Scientist: The binder covers an aromatic-rich pocket, an exposed strand and nearby helix faces on a DUF1398 domain-containing protein from Streptococcus iniae.

The target is: MFTKDAIITAQEAFGGKNFPQLVKAFIQMGVVSNRLSILDGQASYQAKDGQTISLPTVKVEVVADQIDRQAFLKNLKRHQAGDSDFLAFCKDCAQAGVAYWQVDLVGKTCCYFSKDGRQIYEEAIPV

The starting minibinder is: PPPQPPPNPLYMLIYKLKKLIKKGKLTKEEAKKKIEEAMKKIKEEEEEYGVQFIKNLDPEDKEFMKEILKKYGLKNNQ

In silico complex, binder last:
Amino acid sequence: MFTKDAIITAQEAFGGKNFPQLVKAFIQMGVVSNRLSILDGQASYQAKDGQTISLPTVKVEVVADQIDRQAFLKNLKRHQAGDSDFLAFCKDCAQAGVAYWQVDLVGKTCCYFSKDGRQIYEEAIPV
Amino acid sequence: PPPQPPPNPLYMLIYKLKKLIKKGKLTKEEAKKKIEEAMKKIKEEEEEYGVQFIKNLDPEDKEFMKEILKKYGLKNNQ
Repeated sequence: MFTKDAIITAQEAFGGKNFPQLVKAFIQMGVVSNRLSILDGQASYQAKDGQTISLPTVKVEVVADQIDRQAFLKNLKRHQAGDSDFLAFCKDCAQAGVAYWQVDLVGKTCCYFSKDGRQIYEEAIPV
Repeated sequence: PPPQPPPNPLYMLIYKLKKLIKKGKLTKEEAKKKIEEAMKKIKEEEEEYGVQFIKNLDPEDKEFMKEILKKYGLKNNQ
């Protein structure tokens, strides 16, 4: 069932711990995409029937105007390797000009964006 | 994997505290202490990382927080 409670429960159980199971839980709820914006401080989830749920999360004070793609990629790889936590990654993103990222559960990609909506990087999700 | 946000610390704390109080396993005074400790920890992390945790609580949860924090810290509250 597509609810705030179900999303929070899945994120608590699997977020940062077991990404394939997190994706399975989202797909079972009918989620087709989600977006995390550190510019707005919102995690939003879109269901296939058009419903949207947004949850408050963490916001950075400023996202840099200049994009530093190489710094972003190094910091993303460090975070994915477990060598930085989520808040450290948010600070790194802000300094590199990355404002939000969006997971497409149908297309199985994650795209990363500047605050003016320019795509900085795209990767396949590991599912 | 795509970076995942941690659970919102206030949402989960409020949820757990409401259940414990309803079951009689936690007093409102104990809940106040836990909320104050959590808010202090959040503030320290916000300063350390230059971030803000967004605290857009539902009206019911806002009223819960107001009752717990205000009832034990204000004179003239009947």

Colleague: Every structure and binding outcome here is computed, and none is measured. Binder Pro2 and Pro3 fill the pocket, binder Tyr49 lies against target Leu87, and the following loop runs along target Thr57 to Lys59. Each candidate modifies the reference, meaning the best design so far.

Scientist: Would Gln4His, Pro5Tyr, Pro7Met and Ile54Val leave predicted binding unaffected?

Colleague: Yes, essentially. Binder position 4 loses its hydrogen bond to target Gln11, while positions 5 and 7 find new neighbours. Binder Val54, branched like isoleucine, keeps the strand contacts. The reference stays.

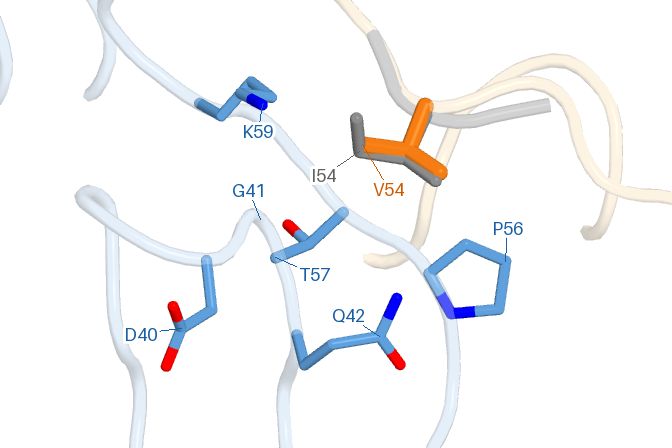
Ile54Val is shown near target Pro56 and Thr57, with the old side chain gray, the new one orange and target residues blue. These views use one predicted model apiece and draw its polar contacts as dashes; some don't hold up in repeat predictions, and the text doesn't count them.

Scientist: Would you expect Asn8Phe, Ile21Ala and Ile54Asp to loosen the hold?

Colleague: No, the predicted hold is similar, so they aren't kept. Binder Asp54 trades a backbone hydrogen bond with target Thr57 for a bond to target Gln42. Binder Phe8 now covers target Pro56 and Thr57, perhaps compensating.

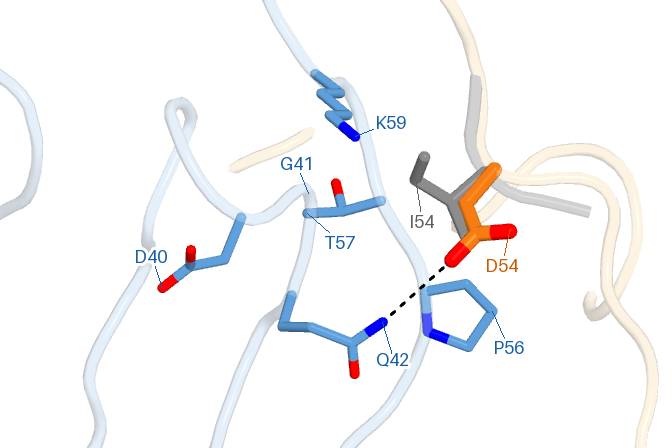
Ile54Asp is shown with target Gln42, Pro56 and Thr57.

Scientist: Are Asn8Tyr, Gln52Ser and Ile54Ala bad news for predicted binding?

Colleague: No, the prediction is neutral, and the reference stands. Binder positions 52 and 54 let go of the strand, which binder Tyr8 may offset by resting on target Leu55 and Pro56.

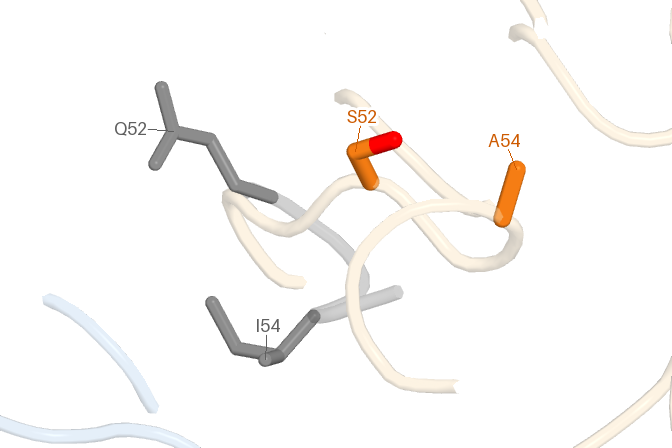
Ile54Ala and Gln52Ser are shown with the old binder overlaid on the new pose and no target residue near enough to draw.

Scientist: Is the Pro2Val, Pro3Ile, Val51Lys and Gln52Ser candidate predicted to bind more tightly than the reference?

Colleague: No, less tightly in the prediction, so it's dropped. Its placement is too uncertain to read contacts. The rigid binder prolines had nestled against target Phe19, Phe89 and Trp101, making their loss a plausible cause.

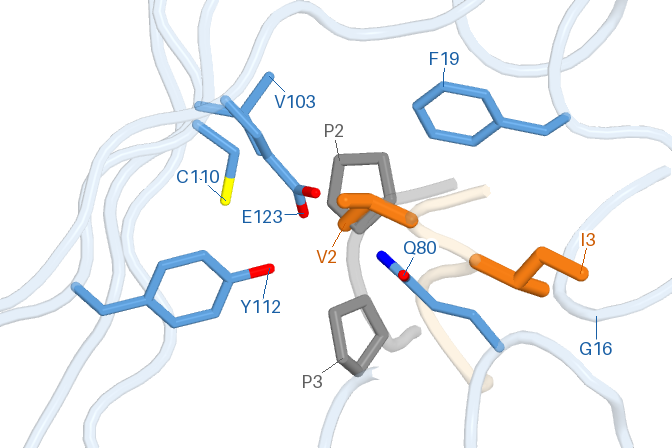
Pro3Ile and Pro2Val are shown with target Phe19, Val103 and Tyr112.

Scientist: Suppose I say Gln4Asn and Glu45Gln would impair modelled recognition. True?

Colleague: Not true; modelled recognition stays steady, as does the reference. The shorter binder Asn4 still hydrogen-bonds to target Gln11, and binder Gln45 touches target Leu87 without needing a charge.

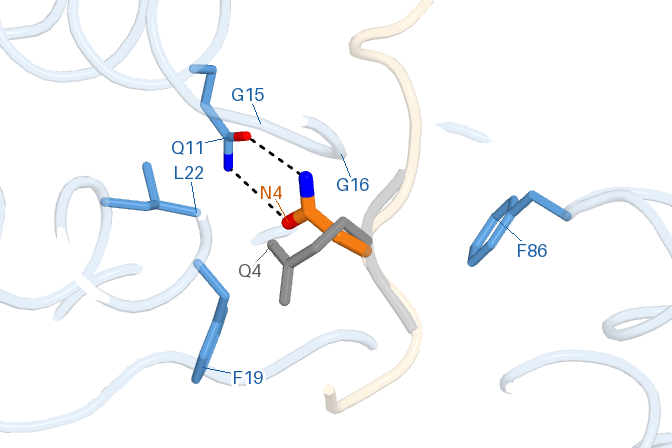
Gln4Asn is shown with target Gln11, Gly15 and Leu22.

Scientist: Is it true that Gln4Ser, Lys16Pro, Gln52Glu and Asn56Asp would leave predicted binding unaffected?

Colleague: Yes, and none carries forward. Binder Ser4 only grazes target Gln11, suggesting that hydrogen bond is dispensable. Binder Glu52 still pairs with target Lys59 through the backbone.

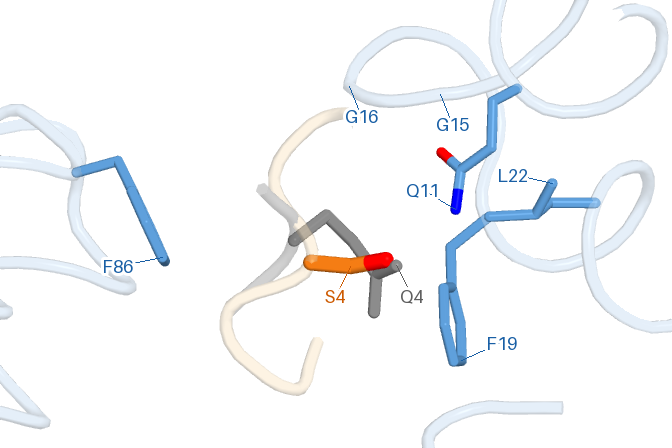
Gln4Ser is shown with target Gln11 and Leu22.

Scientist: Would you expect Pro7Asp, Met12Phe and Gln52Asn to loosen the hold?

Colleague: No, the computed hold is about level, and the reference remains. Binder Phe12 spans target Ile8 and Glu12, and binder Asn52 adds a hydrogen bond to target Glu61. Reduced packing at binder positions 7 and 54 may cancel those gains.

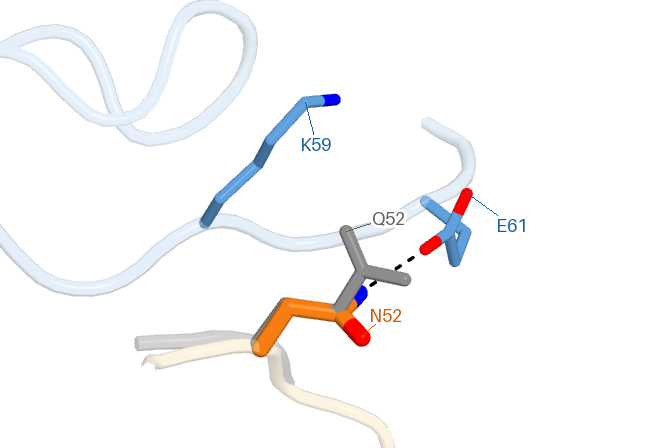
Gln52Asn is shown with target Lys59 and Glu61.

Scientist: Do Met12Arg and Ile54Ser spell trouble for predicted binding?

Colleague: No, they're predicted to be neutral and aren't adopted. Binder Arg12 forms a salt bridge with the oppositely charged target Glu12. Binder Ser54 packs less but keeps its backbone bond to target Thr57.

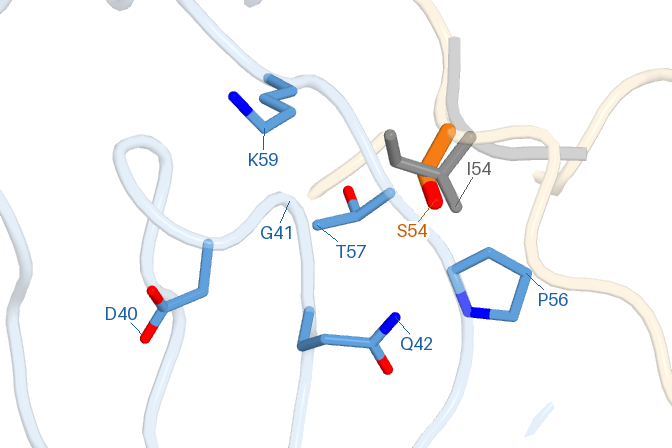
Ile54Ser is shown with target Gly41, Pro56 and Thr57.

Scientist: Should the Met12Phe and Tyr15Leu candidate be expected to bind more tightly than the reference?

Colleague: Yes, it's predicted to bind more tightly and becomes the reference. Binder Phe12 rests on target Ile8, as methionine did, and binder Leu15 just brushes it. Both suit a hydrophobic patch, but these small contact differences don't clearly explain the gain.

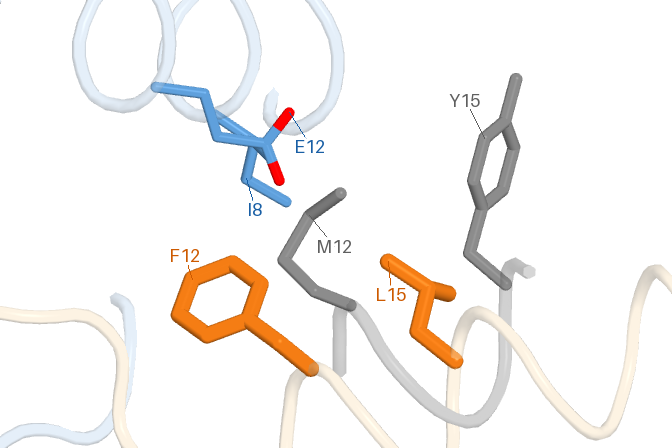
Met12Phe and Tyr15Leu are shown with target Ile8 and Glu12.

Scientist: True or false: Pro2Leu, Glu45Lys, Tyr49Leu and Gly50Lys would impair modelled recognition.

Colleague: True, modelled recognition falls sharply, so they're discarded. No reliable bound arrangement emerges. Binder Pro2 had lain against target Phe19 and Ile125, and binder Tyr49 against target Leu87 and Ala88, so separate anchors may be disturbed together.

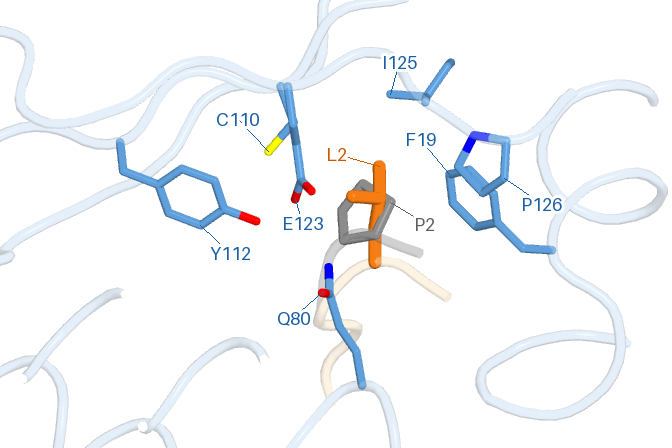
Pro2Leu is shown with target Phe19, Cys110 and Ile125.

Scientist: Would Glu45Asp, Ile54Val and Asn56Asp leave predicted binding where it is?

Colleague: No, predicted binding rises, and all three carry forward. In the outgoing reference, binder Ile54 has slipped off the strand, and binder Asn56 bonds to target Gly41 and Thr57 instead. Now binder Asp56 withdraws, and binder Val54 restores the packing and backbone pairing with target Thr57. That may explain the gain, though no change is isolated.

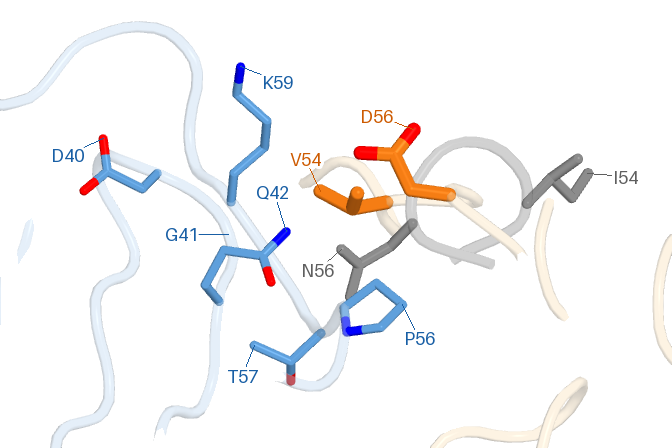
Asn56Asp and Ile54Val are shown near target Gly41 and Thr57, with the old binder overlaid on the new pose.

Scientist: Would you expect Pro3Ala and Phe12Gln to loosen the hold?

Colleague: Yes, the predicted hold loosens, and the reference stays. The smaller binder Ala3 no longer reaches target Leu76 or Tyr112. Binder Gln12 hydrogen-bonds to target Glu12 but leaves target Ile8. Either loss of hydrophobic contact could be responsible.

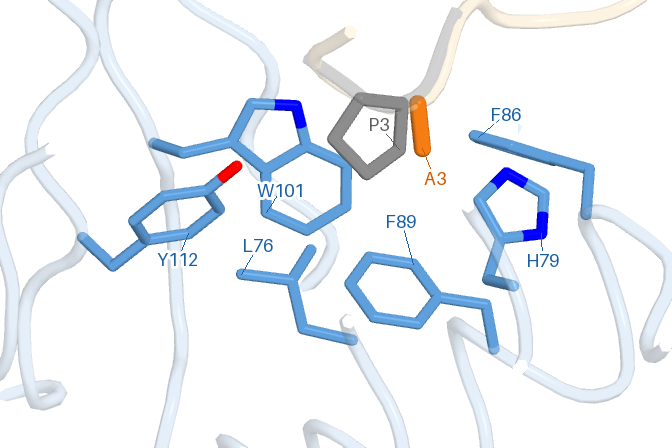
Pro3Ala is shown with target Leu76, Trp101 and Tyr112.

Scientist: Are Asn8Ile, Phe53Thr and Val54Tyr bad news for predicted binding?

Colleague: Yes, predicted binding suffers greatly, so they're dropped. Binder Ile8 cannot make asparagine's hydrogen bond to the backbone of target Pro56, and binder Thr53 loses target Leu87. Binder Tyr54, perhaps too bulky, leaves the strand.

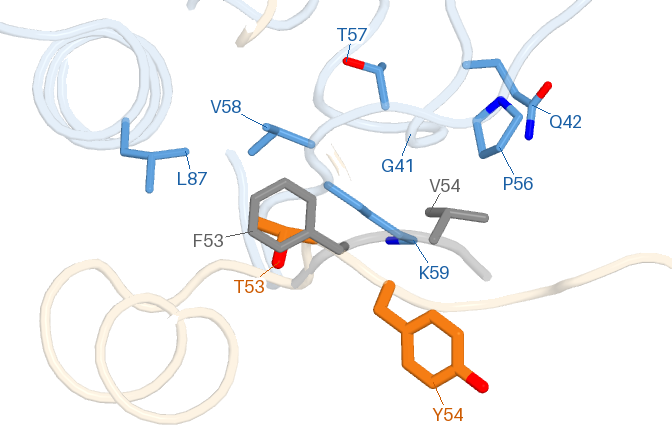
Val54Tyr and Phe53Thr are shown with target Thr57, Val58 and Leu87.

Scientist: Is the Tyr11Trp, Phe12Lys and Tyr49Val candidate predicted to bind more tightly than the reference?

Colleague: No, far less tightly in the model, and it's set aside. Binder Trp11 adds target Leu55, and binder Lys12 swaps target Ile8 for a salt bridge with target Glu12. Binder Val49 loses tyrosine's hydrogen bond to target Asp85 and its cover over target Leu87 and Ala88, plausibly a major cost.

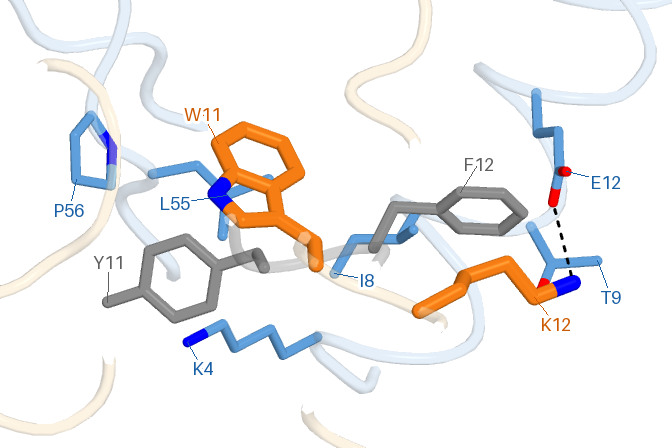
Tyr11Trp and Phe12Lys are shown with target Ile8, Glu12 and Pro56.

Scientist: Suppose I say Lys41Arg, Glu47Lys, Phe53Trp and Leu69Phe would impair modelled recognition. True?

Colleague: Not true; modelled recognition improves greatly, making this the reference. Binder Trp53 keeps target Val58 and Leu87, and its larger ring system also reaches target Thr57. The other changed residues make no lasting target contact, so tryptophan is the likeliest contributor, though it isn't tested alone.

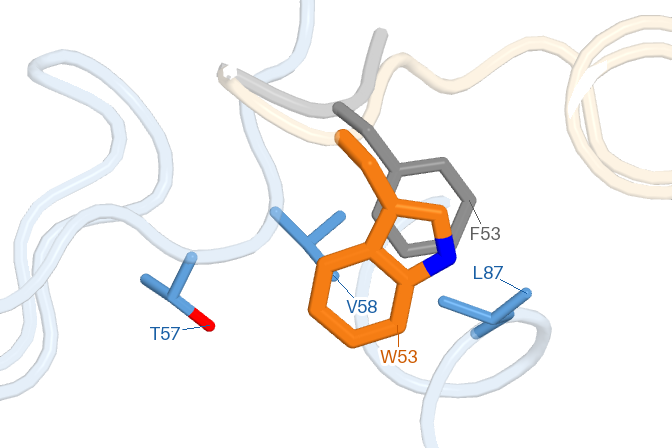
Phe53Trp is shown with target Thr57, Val58 and Leu87.

Scientist: Would Pro3Leu and Tyr49Arg leave predicted binding unaffected?

Colleague: No, predicted binding drops steeply, and neither is kept. Binder Leu3 retains only target His79, losing the backbone hydrogen bond to target Trp101, while binder Pro2 is displaced. Leucine apparently fits the pocket poorly. Binder Arg49 gains a salt bridge with target Asp85 but loses target Ala88.

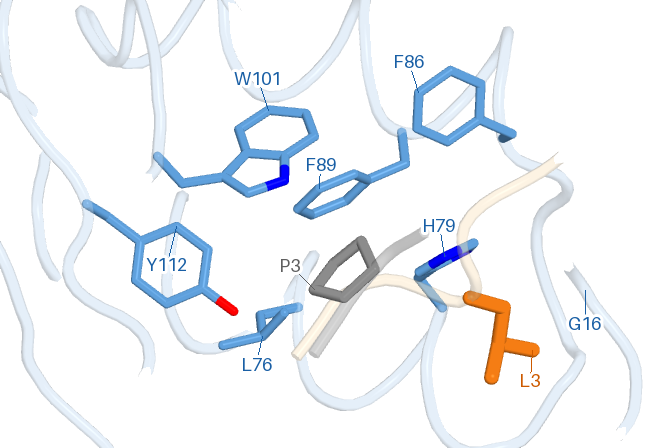
Pro3Leu is shown with target His79, Phe89 and Trp101.

Scientist: Would you expect Tyr49Asn, Val54Ala, Glu60Asn and Lys71His to loosen the hold?

Colleague: Yes, the predicted hold is much looser, so the reference stands. The binder can't be placed with confidence. Its positions 60 and 71 had no stable target contacts, which points tentatively to the smaller side chains at 49 and 54.

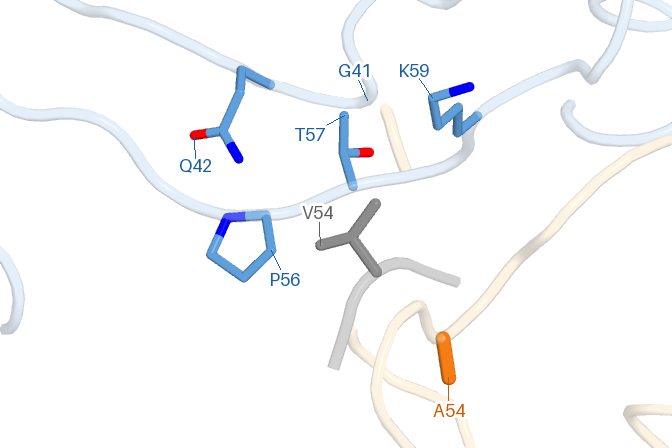
Val54Ala is shown with target Gly41, Pro56 and Lys59.

Scientist: Are Gln52Glu and Trp53Phe bad news for predicted binding?

Colleague: Yes, predicted binding suffers badly, and both are rejected. Binder Glu52 keeps its backbone bond to target Lys59, whereas binder Phe53 loses target Thr57. Since Gln52Glu appears in an earlier neutral candidate, losing tryptophan is the more probable cause.

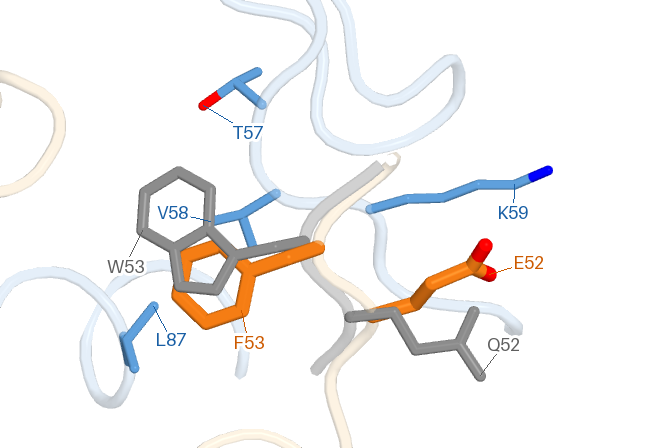
Trp53Phe and Gln52Glu are shown with target Thr57, Val58, Lys59 and Leu87.

Scientist: Which design comes out best overall?

Colleague: The one carrying Met12Phe, Tyr15Leu, Lys41Arg, Glu45Asp, Glu47Lys, Phe53Trp, Ile54Val, Asn56Asp and Leu69Phe. It's predicted to bind far better than the start, with a confidently modelled interface.

Its sequence is: PPPQPPPNPLYFLILKLKKLIKKGKLTKEEAKKKIEEAMKRIKEDEKEYGVQWVKDLDPEDKEFMKEIFKKYGLKNNQ

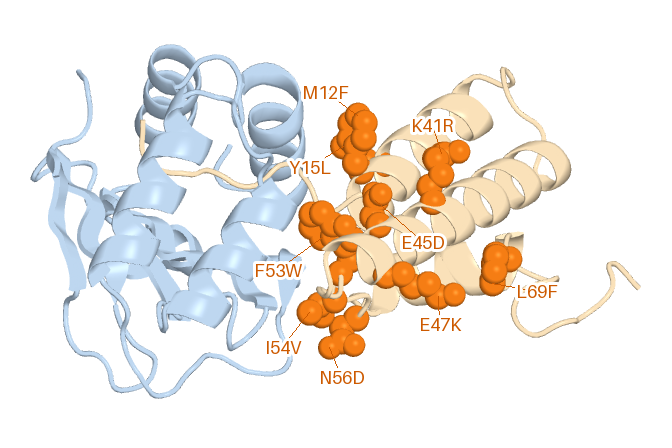
The whole final complex is shown with the target pale blue, the binder pale orange and side chains that differ from the start as orange spheres.

Scientist: So what does this target want from a binder?

Colleague: The changes come in groups, so individual roles are inferred. The predictions favor prolines at binder positions 2 and 3 in the aromatic pocket, and binder Tyr49 to hydrogen-bond with target Asp85 while covering target Leu87. They favor binder Trp53 spanning target Thr57, Val58 and Leu87, with a compact binder Val54 pairing along the strand. Hydrophobic binder Phe12 and Leu15 suit target Ile8.

Binder positions 4, 7 and 52 appear more forgiving. The predictions argue against replacing the pocket prolines, shrinking the binder's aromatics at 49 and 53, or trading hydrophobic packing for a salt bridge.